Engineer: A tyrosine sits in a loop of our target, among hydrophobic and acidic neighbours. The protein is a RelE/StbE family mRNA interferase toxin from a type II toxin-antitoxin system of Lactobacillus crispatus.

The target sequence is: MKRRELRYEEACKKDLKFLSKVDRTIITDVKAAVDILLDYELLPDEYKDHPLQRLYSGYNDFHVRDPEKGEKPDDKNDVVIYKLQNSGKKLLLVRVGSHLKLFHDQYSSK

The starting minibinder, 65 residues long, is: SMTDAERQARLYELRFQALVLGHRIRKQERKIKKKGGKASTADRDKLAQLRLQHAAVEAEIAELE

The predicted pose of the binder on its target:
Amino acid sequence: MKRRELRYEEACKKDLKFLSKVDRTIITDVKAAVDILLDYELLPDEYKDHPLQRLYSGYNDFHVRDPEKGEKPDDKNDVVIYKLQNSGKKLLLVRVGSHLKLFHDQYSSK
Amino acid sequence: SMTDAERQARLYELRFQALVLGHRIRKQERKIKKKGGKASTADRDKLAQLRLQHAAVEAEIAELE
């Protein structure tokens, strides 16, 4: 397949700026996962990439980091929300951050 | 005897494997760093095995490029 065109929503740019101040190592992991998704149809299973439902129908999220055994999941479960556009030729990054931060007031699972 | 199409398909697959191994290596490195002195020999052996697998994939990529 041809490499997708990468685009960012403004909210995602702000999220990335915030994360670069708090934990720069997450930026490396986000870039690595996005680089896979730019050139390949699927992410490896470790990323738990899946479609979102309800208010976020048409979007996907994947997990860049999962909590370790015994850690609180909400603060250590960093996810990326994205959407494919133009029949998959464009990859739009929508948000990036902890599951708690991104879904707190919406809540529901997934 | 490998065609150019077969070579490009193999490279595409190998590059995916290299990216997966890179992710697993970074995950294991963080686990060992977090444990510090409590990191086990098994933890370090797993990292060494992942690095050997990654190097083998990269070597095959270099051979085909």
């Amino acid at each position: 397949m041809k490499r997708r065109e990468l685009r960012y929503e403004e909210a995602c740019k702000k999220d990335l700026k915030f994360l670069s101040k708090v934990d720069r190592t997450i930026i490396t992991d986000v870039k690595a996962a996005v680089d896979i998704l730019l050139d390949y149809e699927l992410l490896p299973d470790e990323y738990k990439d899946h479609p979102l439902q309800r208010l976020y129908s048409g979007y996907n999220d994947f997990h860049v980091r999962d909590p370790e055994k015994g850690e609180k999941p909400d603060d250590k479960n960093d996810v990326v929300i994205y959407k494919l556009q133009n029949s998959g030729k464009k990859l739009l990054l929508v948000r990036v951050g902890s599951h708690l931060k991104l879904f707190h007031d919406q809540y529901s699972s997934k | 005897s490998m065609t150019d199409a077969e070579r490009q398909a193999r490279l595409y697959e190998l590059r995916f494997q290299a990216l997966v191994l890179g992710h697993r290596i970074r995950k294991q490195e963080r686990k060992i760093k977090k444990k510090g002195g409590k990191a086990s020999t098994a933890d370090r052996d797993k990292l060494a095995q992942l690095r050997l697998q990654h190097a083998a994939v990269e070597a095959e990529i270099a051979e085909l490029e």

Analyst: All structures and outcomes here are computed, and no experiment supports them. Each candidate is built on the best design so far, the reference, and compared with it.

Engineer: What does V20H do in the binder's first helix?

Analyst: It leaves predicted binding about the same and is not kept. A small hydrophobic side chain becomes a polar ring, but neither design is placed reliably on the target, so there are no contacts to compare.

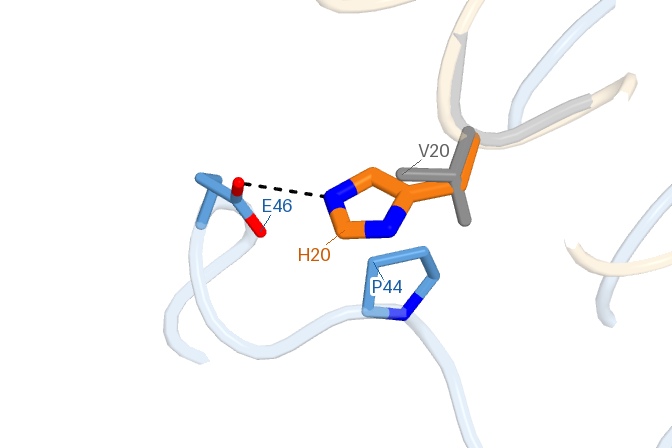
V20H is shown with the old side chain in gray, the new one in orange, and target residues Pro44 and Glu46 in blue. In every panel, a dashed line is a polar contact in that particular model; the text counts only contacts that most of the models share.

Engineer: And Y12A, earlier in that helix?

Analyst: It is predicted to bind worse, so the start remains the reference. Removing the aromatic ring may cost useful surface, though both binding positions are too uncertain to show it.

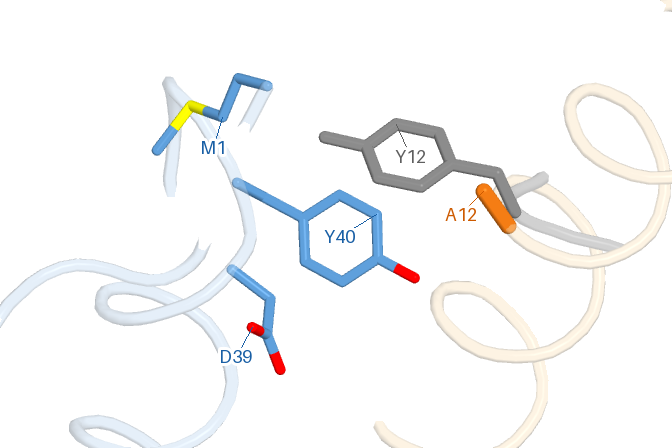
Y12A is shown with target residues Met1, Asp39 and Tyr40.

Engineer: What about F16Y/H23Y, both in the first helix?

Analyst: This candidate comes out ahead in the prediction and becomes the reference. The binder now has a well-defined position. Its Tyr16 rests against the target's Ile36, Pro44 and Tyr40, that loop tyrosine. It also hydrogen bonds through its backbone to Tyr40 and through its new hydroxyl to the backbone of target Leu42. Binder Tyr23 lies against target Glu46 and Tyr47. Either mutation, or both, could account for the gain.

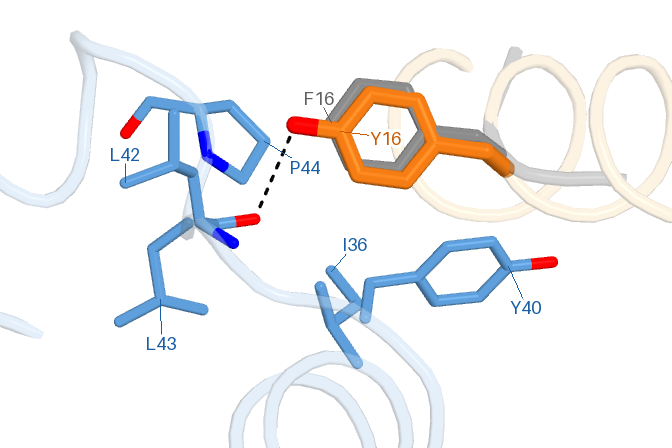
F16Y is shown with target residues Ile36, Tyr40, Leu42 and Pro44.

Engineer: How does Y23R/R30K fare?

Analyst: It is predicted to bind worse and is dropped. In the reference, binder Tyr23 supplies ring packing, while binder Arg30 forms a salt bridge with target Asp29 and touches the like-charged target Arg65. With both replaced, the placement becomes uncertain.

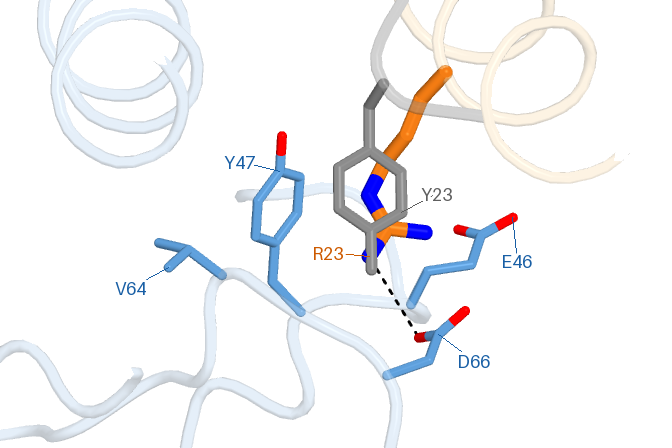
Y23R is shown with target residues Glu46, Tyr47, Val64 and Asp66.

Engineer: What happens with Y12P/Y16L/R26M?

Analyst: It falls behind in the prediction, so the reference stands. Binder Tyr12 and Tyr16 otherwise pack and hydrogen bond around target Tyr40, and binder Arg26 pairs with target Asp29. Without them, no dependable arrangement emerges. Proline may also distort the helix, but the effects cannot be separated.

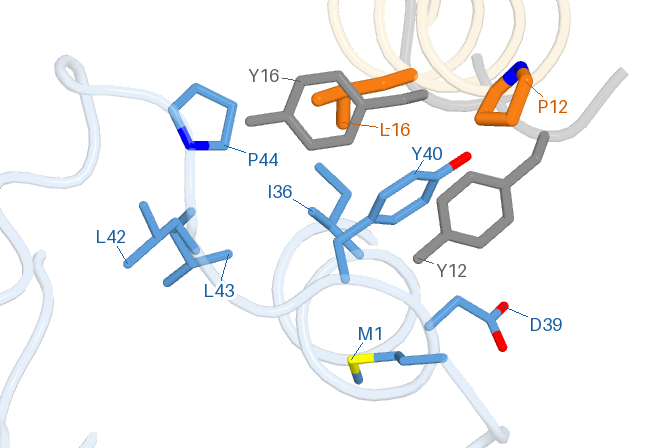
Y12P/Y16L is shown with target residues including Ile36, Asp39, Tyr40 and Leu42.

Engineer: And Y12F/Y23Q/R24M?

Analyst: Predicted binding is far worse, and none is kept. Phenylalanine lacks the hydroxyl that binder Tyr12 offers to the backbone of target Asp39, glutamine lacks the ring of binder Tyr23, and methionine cannot replace the salt bridge from binder Arg24 to target Glu46. Any of these might explain why the binder no longer settles clearly.

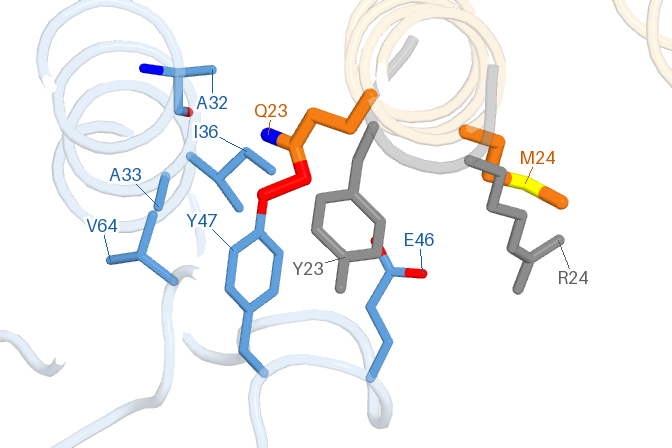
Y23Q/R24M is shown with target residues including Ala32, Ile36, Glu46 and Tyr47.

Engineer: What does R24H/R30Q do?

Analyst: It comes out about level in the prediction and is not carried forward. Binder His24 trades the salt bridge with target Glu46 for a hydrogen bond and packing. Binder Gln30 only grazes target Asp29, but binder Lys27 picks up a salt bridge there. These substitute contacts may offset the loss of both arginines.

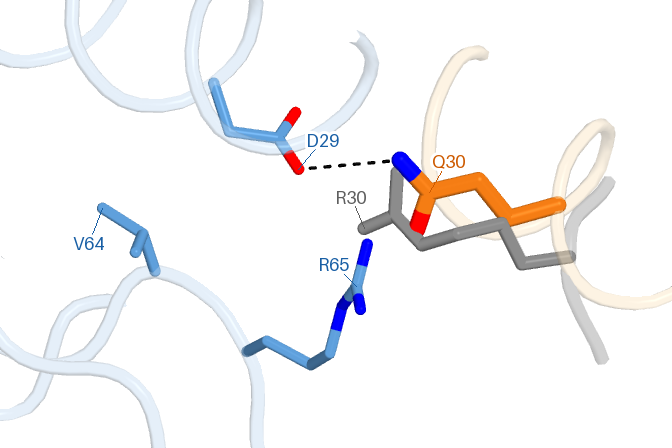
R30Q is shown with target residues Asp29, Val64 and Arg65.

Engineer: How about R26E, a charge reversal in the first helix?

Analyst: It is predicted to bind far better and becomes the reference. Binder Arg26 gives up its salt bridge with target Asp29, Glu26 makes no lasting contact, and the binder shifts. Its Tyr23 leaves target Glu46 to lie against target Ala32 and Asp35, hydrogen bonding to the latter. Binder Tyr12 loses its backbone hydrogen bond to target Tyr40, and binder Tyr16 comes off target Pro44. The benefit therefore seems indirect, perhaps from a better seat for Tyr23.

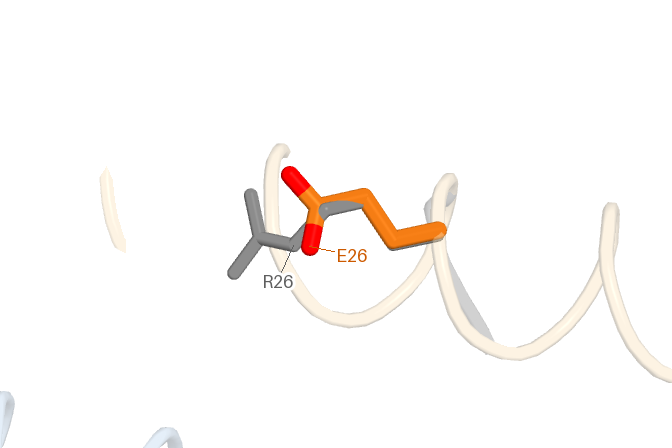
R26E is shown with the old binder laid onto the new pose and no target residue close enough to draw.

Engineer: And S1N, at the binder's amino terminus?

Analyst: The prediction is essentially unchanged, so serine stays. Neither polar side chain engages the target consistently from this loop position.

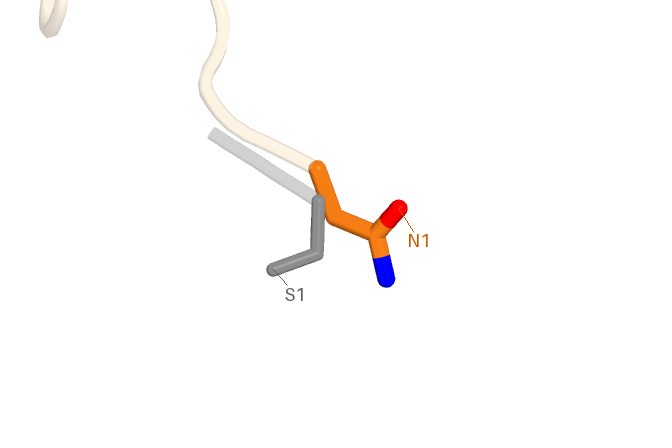
S1N is shown with no target residue close enough to draw.

Engineer: What does R24K do?

Analyst: It comes out far behind in the prediction, and arginine stays. Binder Lys24 still forms the salt bridge with target Glu46, while binder Tyr23 loses its packing against target Asp35. That hardly explains so large a drop, but keeping the charge is evidently not enough here.

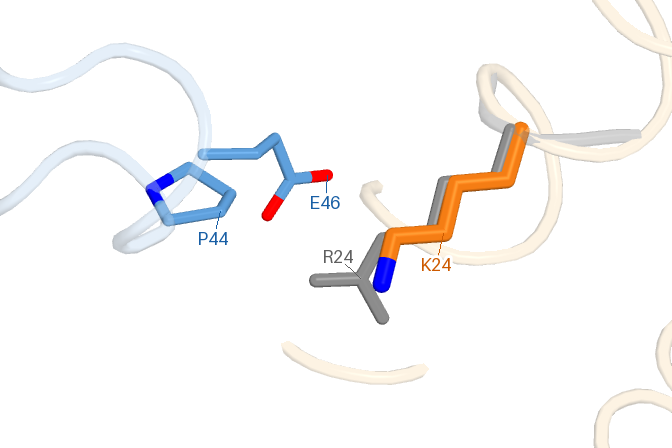
R24K is shown with target residues Pro44 and Glu46.

Engineer: How does Y12K/Y23R/R24Q compare?

Analyst: It is predicted to bind far worse and is discarded. It removes the ring against target Tyr40, the ring against target Ala32, Asp35 and Ile36, and the charge paired with target Glu46. No reliable placement remains, and no single mutation can be blamed.

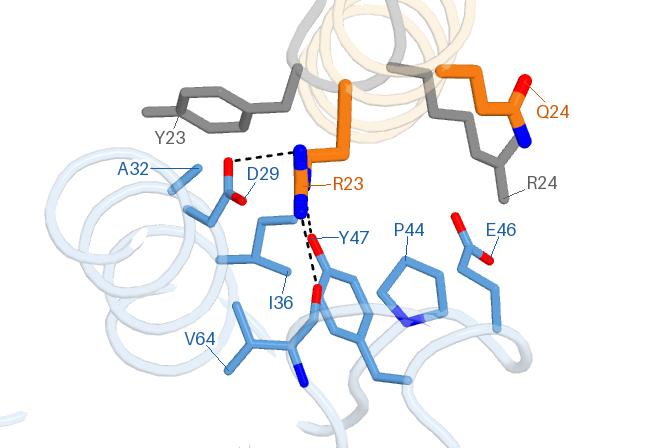
Y23R/R24Q is shown with target residues including Ala32, Ile36, Pro44 and Glu46.

Engineer: And Y23Q/R30H?

Analyst: The prediction puts it far behind, so the reference holds. Binder Gln23 still touches target Ala32 and Ile36 and hydrogen bonds to the Ala32 backbone, but loses tyrosine's contacts with target Asp35. Binder His30 keeps neither arginine's salt bridge with target Asp29 nor its packing against target Thr28. A new contact between binder Tyr12 and target Met1 apparently cannot compensate.

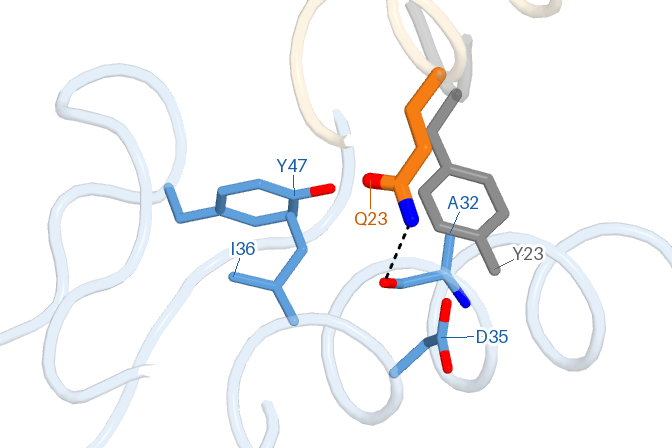
Y23Q is shown with target residues Ala32, Asp35, Ile36 and Tyr47.

Engineer: What about L19D, midway along the first helix?

Analyst: It is predicted to bind far worse, and leucine is retained. Binder Leu19 covers target Ile36 and Tyr40. Aspartate still touches Tyr40 and hydrogen bonds to it, but leaves Ile36, and binder Tyr16 loses its backbone bond to Tyr40. Putting a charge against this hydrophobic patch probably costs more in shed water than the new bond returns.

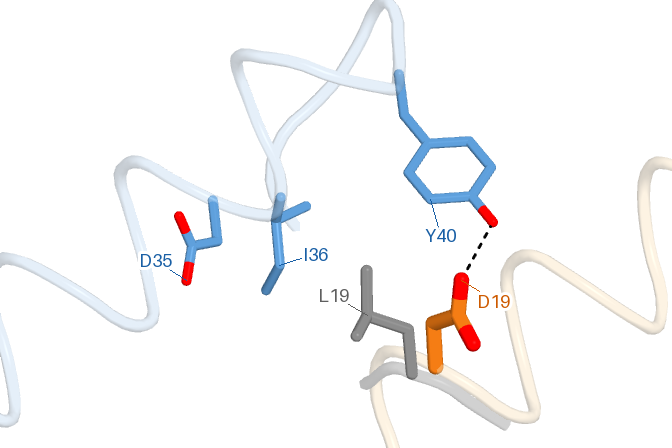
L19D is shown with target residues Asp35, Ile36 and Tyr40.

Engineer: How does Y12T/R24K fare?

Analyst: It lands far behind in the prediction and is dropped. Threonine removes the ring that meets target Tyr40, lysine replaces the arginine paired with target Glu46, and the binder's position becomes unclear. R24K alone already carries a large penalty, so this says little about Y12T.

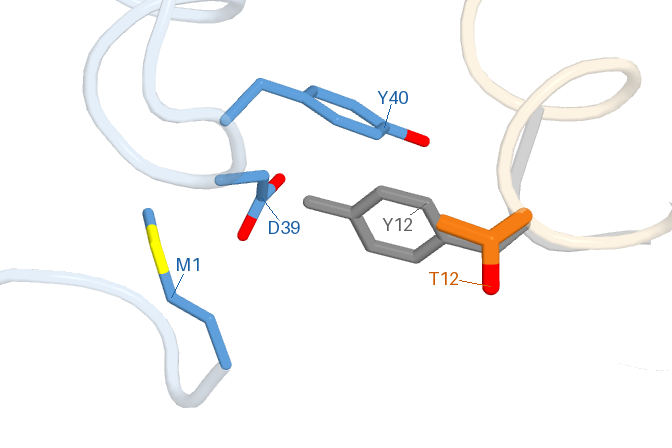
Y12T is shown with target residues Met1, Asp39 and Tyr40.

Engineer: And Y23R/Q28A?

Analyst: Predicted binding is far worse, leaving the reference as it is. Binder Arg23 touches target Ala32 but lacks tyrosine's contacts with Asp35 and Ile36, although binder Tyr16 regains target Pro44. Binder position 28 has no persistent contact before or after, so Y23R is the likelier cause, though it is not isolated.

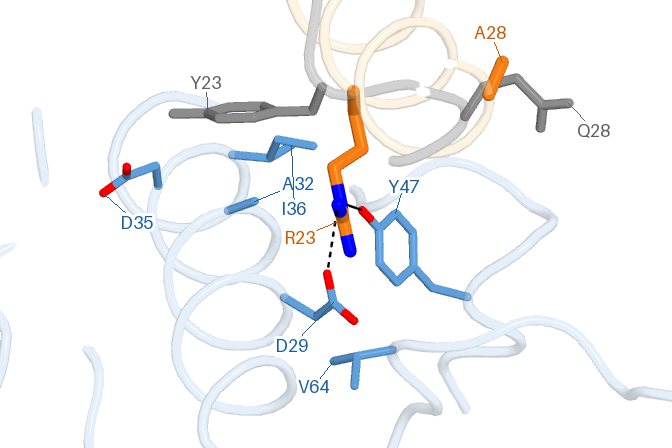
Y23R/Q28A is shown with target residues including Ala32, Asp35 and Ile36.

Engineer: What does Q49A do in the binder's second helix?

Analyst: It roughly ties with the reference in the prediction and is not adopted. Neither glutamine nor alanine holds a contact with the target.

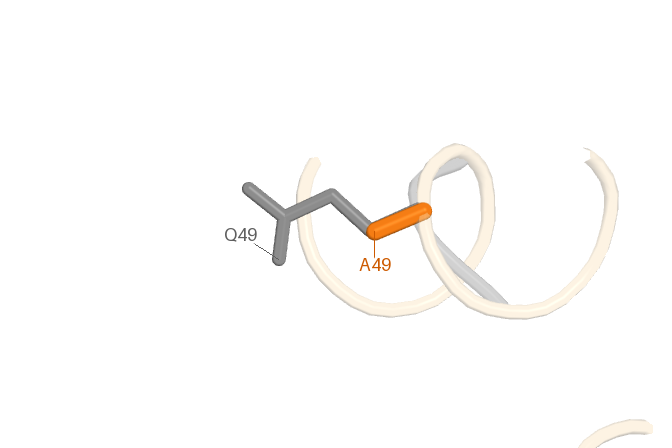
Q49A is shown with no target residue close enough to draw.

Engineer: And G22K/Q49A/E58M, spread over both helices?

Analyst: This candidate is predicted to bind better and becomes the reference. None of these positions engages the target consistently before or after, so contacts do not explain the gain. Lysine generally suits a helix better than glycine, and the binder's net charge becomes more positive opposite an acidic site. Either might help. Q49A alone changes little, but the credit cannot be assigned further.

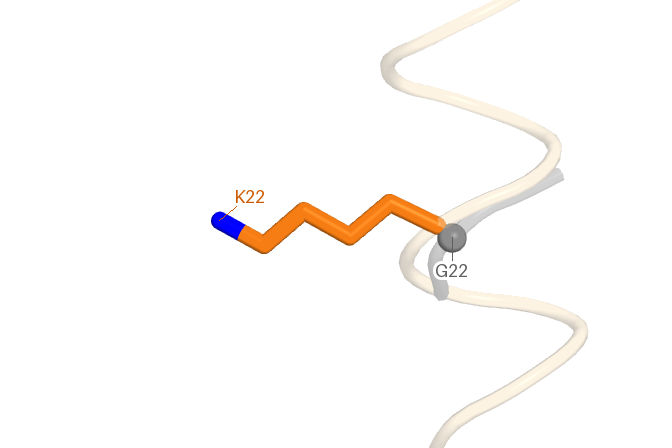
G22K is shown with no target residue close enough to draw.

Engineer: Which design is best overall?

Analyst: That last reference, carrying F16Y/G22K/H23Y/R26E/Q49A/E58M. It is predicted to bind far better than the start, with a confidently modelled interface.

Its sequence is: SMTDAERQARLYELRYQALVLKYRIEKQERKIKKKGGKASTADRDKLAALRLQHAAVMAEIAELE

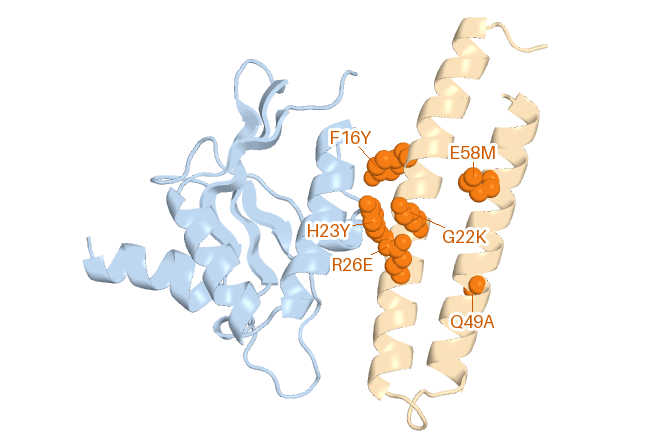
The whole final complex is shown with the target in pale blue, the binder in pale orange, and side chains that differ from the start as orange spheres.

Engineer: So what does this target want from a binder?

Analyst: The predictions favor one helical face with an aromatic and hydrophobic centre. Binder Tyr12, Tyr16 and Leu19 gather around target Tyr40, with Tyr16 bonding to the backbone of target Leu42 and Leu19 also covering target Ile36. Binder Val20 meets target Pro44. Binder Tyr23 spans target Ala32, Asp35 and Ile36, its hydroxyl bonding to Asp35.

Basic side chains complete the modelled face. Binder Arg24 pairs with target Glu46, binder Arg30 pairs with target Asp29, and binder Lys27 bonds to the backbone of target Val64. Yet at binder position 26, the predictions favor glutamate over arginine, even at the cost of a salt bridge.

They argue against aspartate at binder position 19, lysine at 24 and alanine at 12. Every candidate that replaces binder Tyr23 also falls behind, though always with other mutations present, so the predictions favor keeping that tyrosine.